Fitting a helical minibinder to a lipoyl-binding domain

Loops pose an awkward chemical problem for a binder: they mix greasy side chains with polar groups, and covering both means displacing water without leaving hydrogen-bonding groups unpaired. The site considered here, made mostly of loops, belongs to a lipoyl-binding domain-containing protein from unclassified Methylococcaceae.

Target sequence: MQILAPLNEYAAQSESGRPVSSAPCDISTSMPGNVVDVLVKPGDTVTIGDPLFVIEAMKMETEIKAQIVGKVLAVHIQKSDRVTPGEALIQIEI

Starting binder, 88 residues: SPIARWIAIYRAIFRRRLRRAAAISSREAAMLLMIRVLMELYERVMRRAPDNEEEKRAAFKAFLNSPEFQEALREMKRALEERLRRSQ

Modelled complex:
């Protein structure tokens, strides 16, 4: 029995189907949580301090803000999603 | 115009950082350099007039979407790709 596609040559995906965070501009979370709101969409330009989404963890809501400048390439979350560390929730490019 | 001035600053930052960079031997290293250049430009632009922060943020976003910046960005990406190709 052979597995023909070596997984180490592809971007890995989490159990949710979201990409694993692998680029310096990928936005992830430090702890598991629930998405309360998503404040950006693909094509948006963001600067440092712009709110990206709101996450609820440990009964606290936190705005996750951009710490870089760039354009939103992809958004892999929506309201009510459960998210975990290591997932690329928002991908940003220059 | 402010766009022309910011383009000149952007290119100057890129040239300086590229001269000082160690070998650019991976796509991640090239991406990090691009990020650092753009963040330095942002800091210099935003530091000058704190009482106009929202207007300046909007102007900077317009700059990022301008054809002039997109052309300068393509030039930077080409230079980095050439460096990366030669390192491999």
């Amino acid at each position: 029995m052979q597995i023909l596609a070596p997984l180490n040559e592809y971007a890995a995906q989490s159990e949710s189907g979201r990409p694993v965070s692998s680029a310096p501009c990928d936005i992830s979370t430090s702890m598991p949580g629930n998405v309360v709101d998503v404040l950006v969409k693909p094509g948006d330009t963001v600067t440092i301090g712009d709110p990206l989404f709101v996450i609820e963890a440990m009964k606290m809501e936190t705005e996750i803000k951009a710490q870089i400048v760039g354009k939103v390439l992809a958004v892999h979350i929506q309201k009510s999603d459960r998210v975990t560390p290591g997932e690329a929730l928002i991908q940003i490019e220059i | 115009s402010p766009i022309a001035r910011w383009i000149a600053i952007y290119r100057a930052i890129f040239r300086r950082r590229l001269r000082r960079a160690a070998a650019i031997s991976s796509r991640e290293a090239a991406m990090l350099l691009m990020i650092r250049v753009l963040m330095e430009l942002y800091e210099r632009v935003m530091r000058r007039a704190p009482d106009n922060e929202e207007e300046k943020r909007a102007a900077f976003k317009a700059f990022l979407n301008s054809p002039e910046f997109q052309e300068a960005l393509r030039e930077m990406k080409r230079a980095l790709e050439e460096r990366l190709r030669r390192s491999q």

All structures and all shifts in binding described here were computed, and none was checked by measurement. Each step altered the baseline, the best design up to that point.

Step 1. Alanine in place of Glu28, in binder helix 2, was strongly disfavored by the calculation. The glutamate had rested against target Pro24, and the variant could not be placed reliably. The starting interface may have depended on that contact, though so small a loss hardly explains the size of the effect.

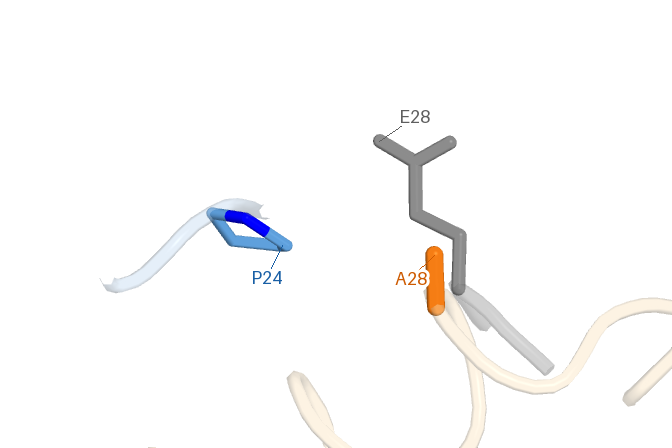
Alanine in place of Glu28 near target Pro24, overlaid on the earlier pose, with the old side chain gray, the new one orange and target residues blue. Dashes in these pictures mark polar contacts in a single prediction; some don't hold up in repeat predictions, and the text doesn't count them.

Step 2. With asparagine in place of Met39 in helix 2, predicted affinity rose sharply. Methionine had touched target Ile48 and Ile68. Asparagine kept the Ile48 contact and hydrogen-bonded to the target backbone at Gln67 and Val69, while binder Ile35 took up Ile68 and binder Met31 reached target Ala23 and Cys25. The short amide probably satisfied backbone groups that methionine could only cover. This became the baseline.

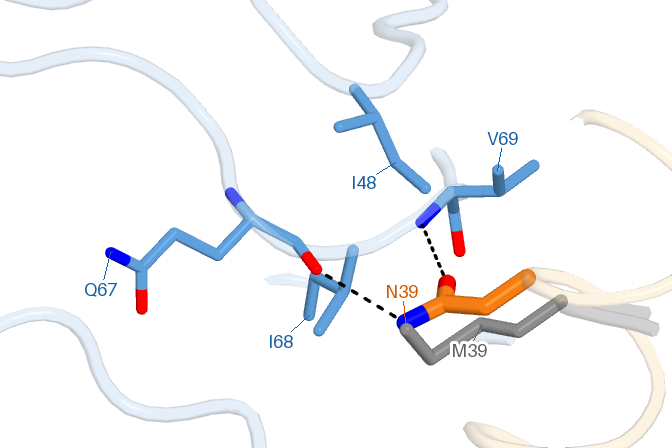
Asparagine in place of Met39, with target Ile48, Gln67, Ile68 and Val69.

Step 3. Glutamine in place of Met31, together with arginine in place of Asn39, sent computed binding far down. Glutamine stayed on target Pro24 but traded Ala23 and Cys25 for Leu4. Arginine still touched target Ile48 but lacked the backbone hydrogen bonds. Losing those bonds was a plausible cause, although the two changes were not separated.

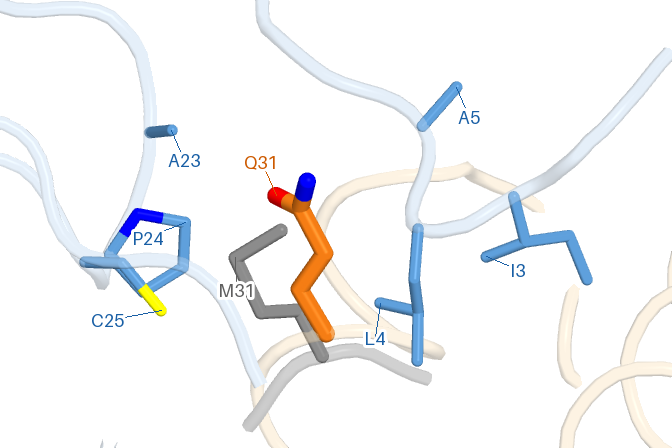
Glutamine in place of Met31, with target Leu4, Ala23, Pro24 and Cys25.

Step 4. Lysine in place of Leu73, in helix 4, was expected to help. Like leucine, it lay against Ile94, the target's C-terminal residue, but it also hydrogen-bonded to that residue's backbone. A hydrocarbon stem with a charged tip seemed to suit this chain end, even though binder Met34 and Leu38 lost contact with it. The lysine was carried forward.

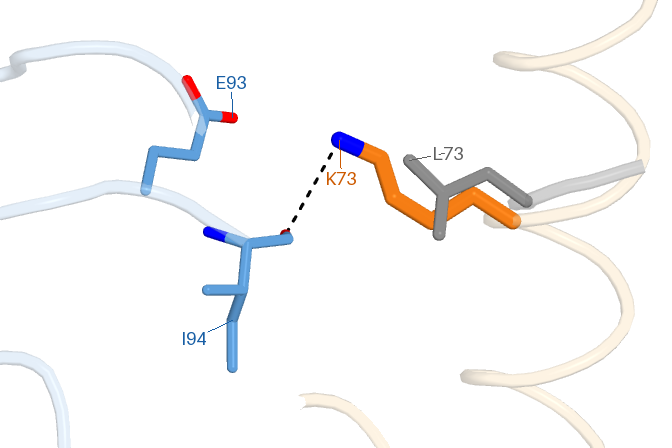
Lysine in place of Leu73, with target Glu93 and Ile94.

Step 5. The modelled interface deteriorated badly with histidine in place of Leu64, in helix 3. Leucine had nestled against target Thr45 and Val69, whereas the variant had no dependable binding position. A rigid, polar ring may have fitted poorly against their methyl groups.

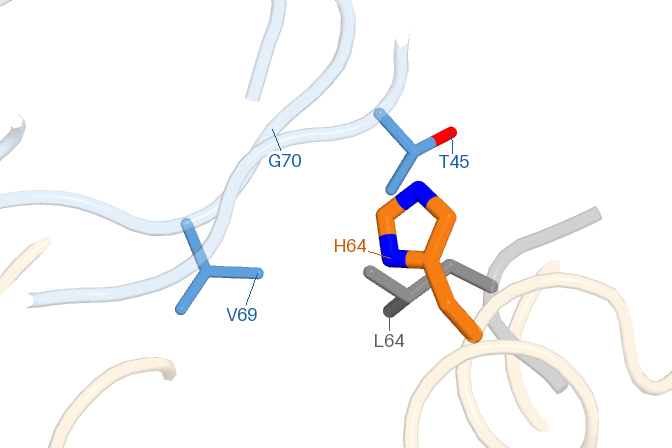
Histidine in place of Leu64, with target Thr45, Val69 and Gly70.

Step 6. Alanine in place of Phe60 (helix 3) and phenylalanine in place of Lys77 (helix 4) were together expected to hurt severely. Phe60 had covered target Thr47, and Lys77 had hydrogen-bonded to the backbone of target Ile94. Alanine lacks the reach for the first job, and phenylalanine lacks a donor for the second. The variant's placement was uncertain, and either change could have been responsible.

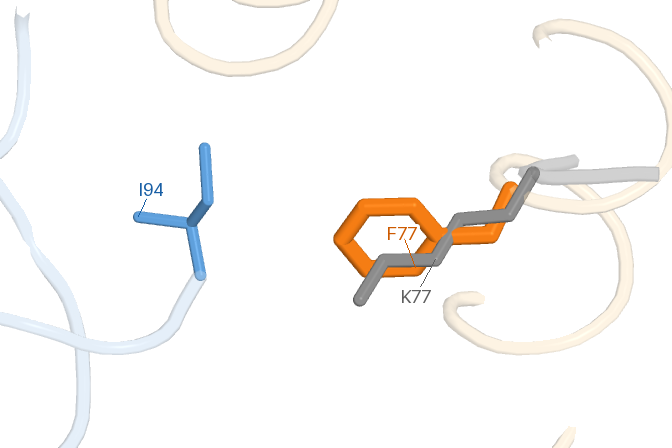
Phenylalanine in place of Lys77 near target Ile94, overlaid on the earlier pose.

Step 7. Predicted affinity fell steeply with glutamine in place of Lys61, in helix 3. Lysine had stretched along target Thr45, Val46 and Thr47 and formed a salt bridge with Asp50; glutamine retained only Thr45. The binder also shifted, breaking the bond from its Asn39 to target Gln67 and loosening other helix 2 contacts. The lysine appeared to help position the whole binder.

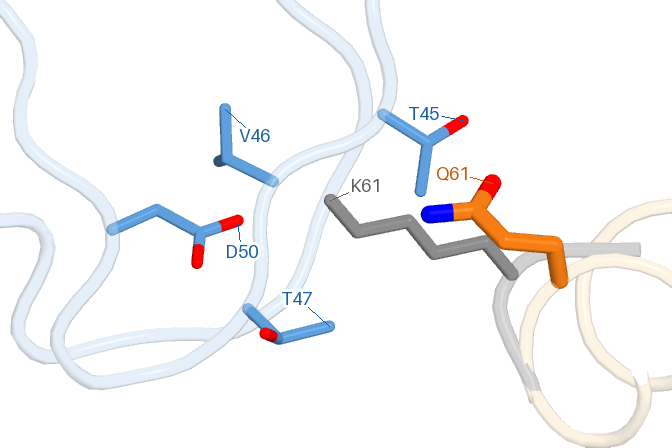
Glutamine in place of Lys61, with target Thr45, Val46, Thr47 and Asp50.

Step 8. Asparagine in place of Lys61 was heavily disfavored by the calculation. It hydrogen-bonded to target Thr45, and binder Arg57 took over the salt bridge with target Asp50, but binder Asn65 and Lys77 lost their hydrogen bonds to the target. With both neutral amides faring poorly, the likely lesson was that position 61 needed lysine's length, its charge or both.

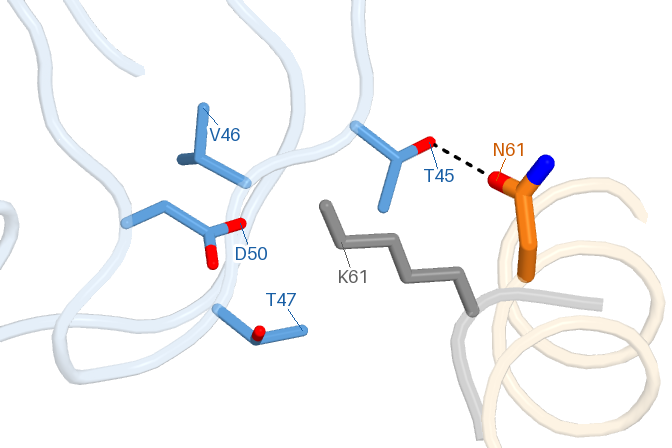
Asparagine in place of Lys61, with target Thr45, Val46, Thr47 and Asp50.

Step 9. Arginine in place of Leu32 in helix 2, combined with leucine in place of Lys73, lowered computed binding. Arginine maintained the contact with target Pro24. Leucine still touched target Ile94 but could not bond to its backbone, and binder Asn39 lost its bond to target Val69. The result agreed with step 4, though the arginine may have contributed.

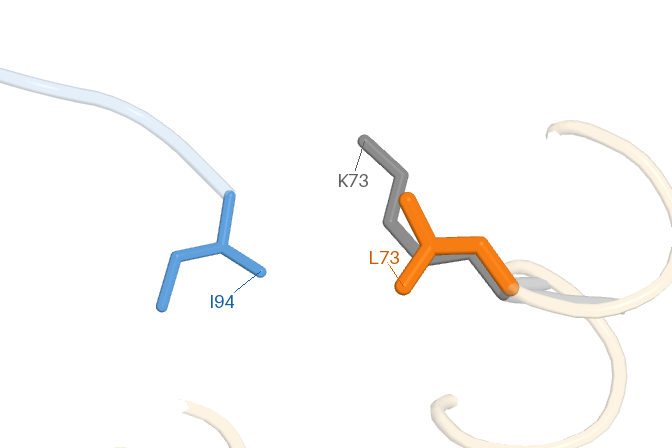
Leucine in place of Lys73 near target Ile94, with the earlier binder overlaid on the new pose.

Step 10. Alanine in place of Glu28 and valine in place of Met31 left predicted affinity about level, so the baseline stood. Position 28 only grazed the target before and after. Valine kept target Pro24 and exchanged Ala23 for Cys25 and Ile94, while binder Arg27 gained a backbone hydrogen bond to target Ile3. Unlike in step 1, Glu28 was dispensable here, perhaps because other contacts now held the binder.

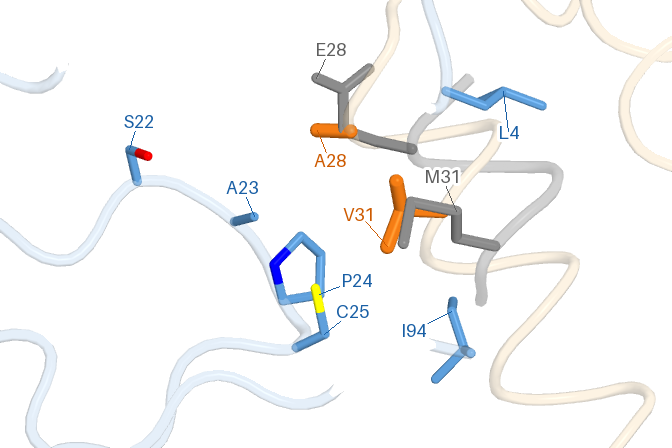
Valine in place of Met31 and alanine in place of Glu28, with target Ala23, Pro24, Cys25 and Ile94.

Step 11. With asparagine in place of Leu38 and leucine in place of Glu43, both in helix 2, the modelled interface improved. Asparagine preserved the contact with target Val69, and leucine settled against target Ile48, which glutamate had only brushed. Binder Lys77 and Glu81 also reached target Leu4 and Ile3, respectively. A nonpolar neighbor plausibly suited Ile48, but neither change was tested alone. Both entered the baseline.

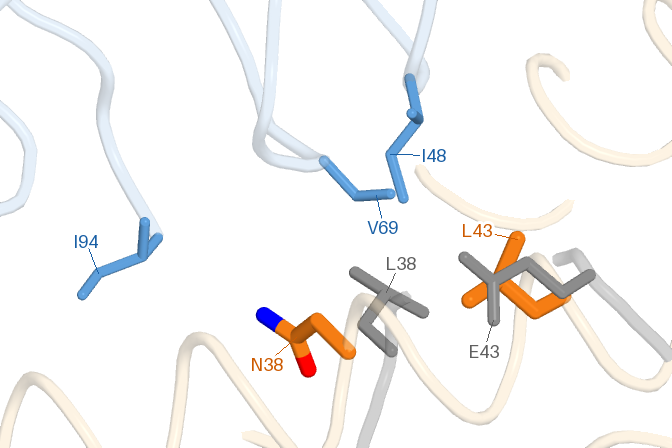
Asparagine in place of Leu38 and leucine in place of Glu43, with target Ile48, Val69 and Ile94.

Step 12. Leucine in place of Ile9 and arginine in place of Lys73 made little difference to computed binding and were not kept. Position 9, in helix 1, made no lasting target contact. Arginine preserved the backbone bond to target Ile94 and added a salt bridge with Glu93, suggesting that either long, positive side chain could serve.

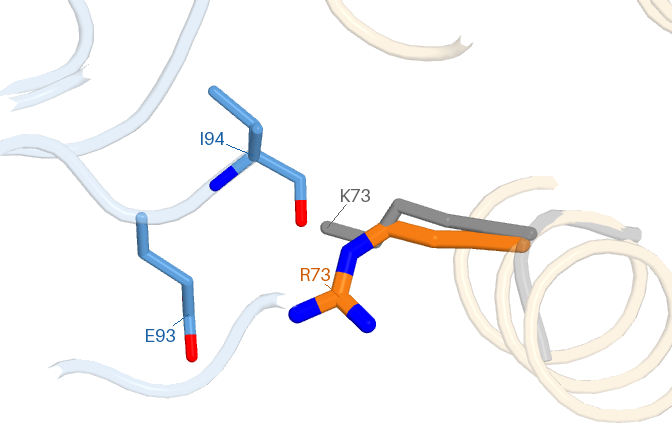
Arginine in place of Lys73, with target Glu93 and Ile94.

Step 13. The calculation was indifferent to tyrosine in place of Phe60, and phenylalanine stayed. Contact with target Thr47 became marginal, and the added hydroxyl made no hydrogen bond to the target. Either aromatic ring seemed acceptable.

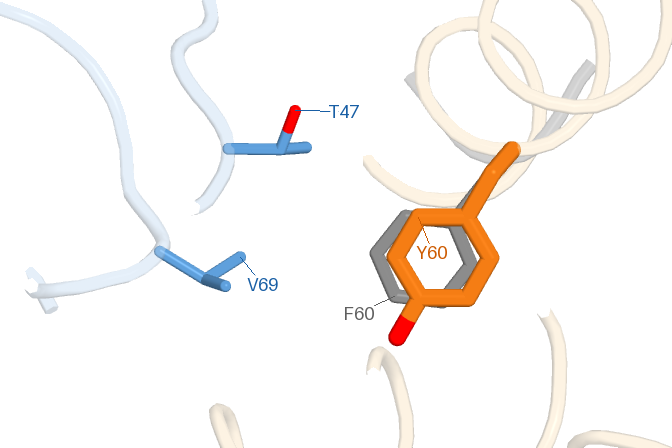
Tyrosine in place of Phe60, with target Thr47 and Val69.

Step 14. Predicted affinity held steady with lysine in place of Arg57 (helix 3) and tyrosine in place of Leu84 (helix 4). Lysine formed a salt bridge with target Asp50, which arginine had scarcely reached, and tyrosine touched target Met1 as well as Ile3. Loss of the bond from binder Lys77 to target Ile94 may have offset these gains. Neither change was adopted.

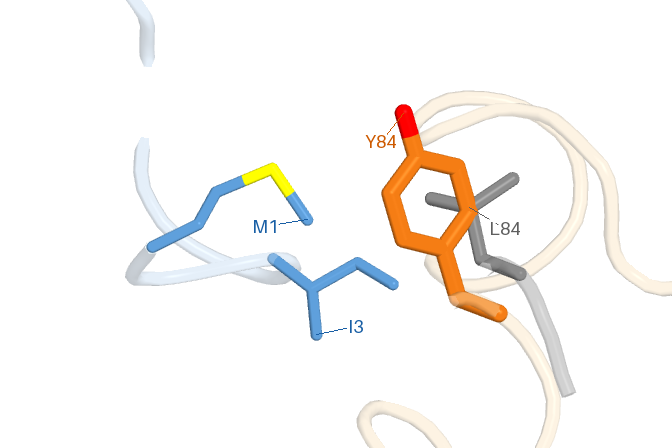
Tyrosine in place of Leu84, with target Met1 and Ile3.

Step 15. Serine in place of Arg27, in helix 2, was expected neither to help nor to hurt, and was set aside. Arginine had touched target Leu7 and hydrogen-bonded to the backbone of Gln2; serine met Ile3 instead. Contacts with the target's N-terminal stretch appeared interchangeable.

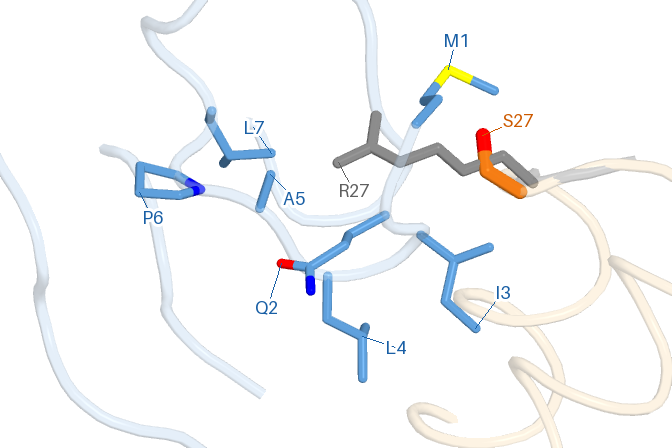
Serine in place of Arg27, with target Gln2, Ile3, Leu4 and Leu7.

Step 16. Computed binding barely moved with leucine in place of Met34, in helix 2. Methionine had leaned on target Leu4, whereas leucine only skimmed Ile94, and binder Lys73 gained a salt bridge with target Glu93. These differences were probably minor or offsetting, and the baseline remained.

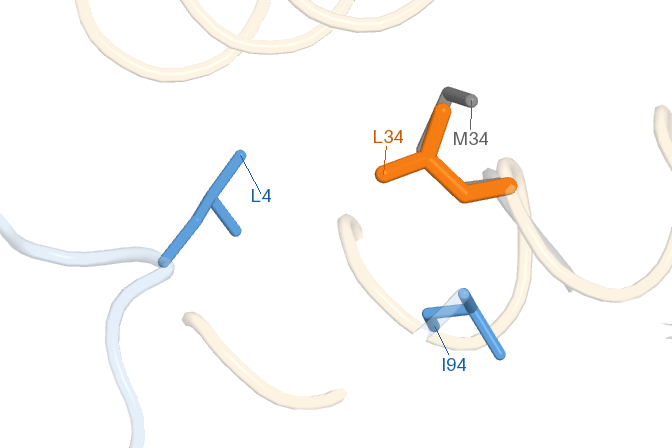
Leucine in place of Met34, with target Leu4 and Ile94.

The best design was the one from step 11, carrying Asn38, Asn39, Leu43 and Lys73. Its interface was modelled with confidence, and its predicted binding was far better than that of the start.

Final binder: SPIARWIAIYRAIFRRRLRRAAAISSREAAMLLMIRVNNELYLRVMRRAPDNEEEKRAAFKAFLNSPEFQEAKREMKRALEERLRRSQ

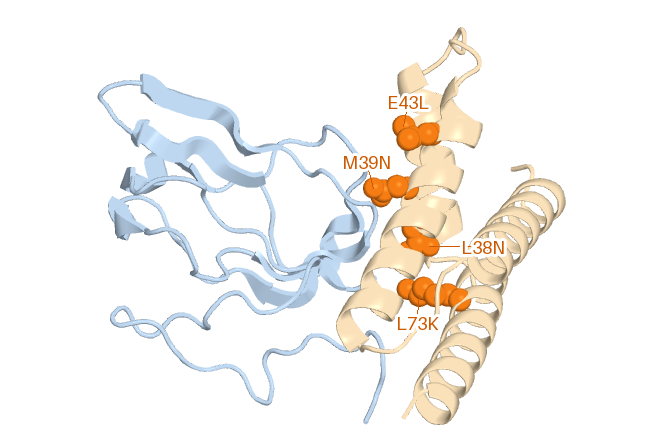
The final complex, with the target pale blue, the binder pale orange and side chains that differ from the start as orange spheres.

For this target, the predictions favor well-placed polar anchors amid nonpolar contacts. The anchors are a short amide at binder position 39 for the target backbone at Gln67 and Val69, lysine at 61 for target Asp50, and a long, positive side chain at 73 for target Ile94. They also favor leucine at 64 against target Thr45 and Val69 and, on evidence from paired changes, leucine at 43 beside target Ile48 with asparagine at 38. Keeping a nonpolar residue at 31, an aromatic ring at 60 and lysine at 77 looks prudent. The calculations argue against neutral amides at 61, histidine at 64 and giving up the backbone hydrogen bonds at 39 or 73, while extra salt bridges to target Glu93 or Asp50 brought no evident predicted gain.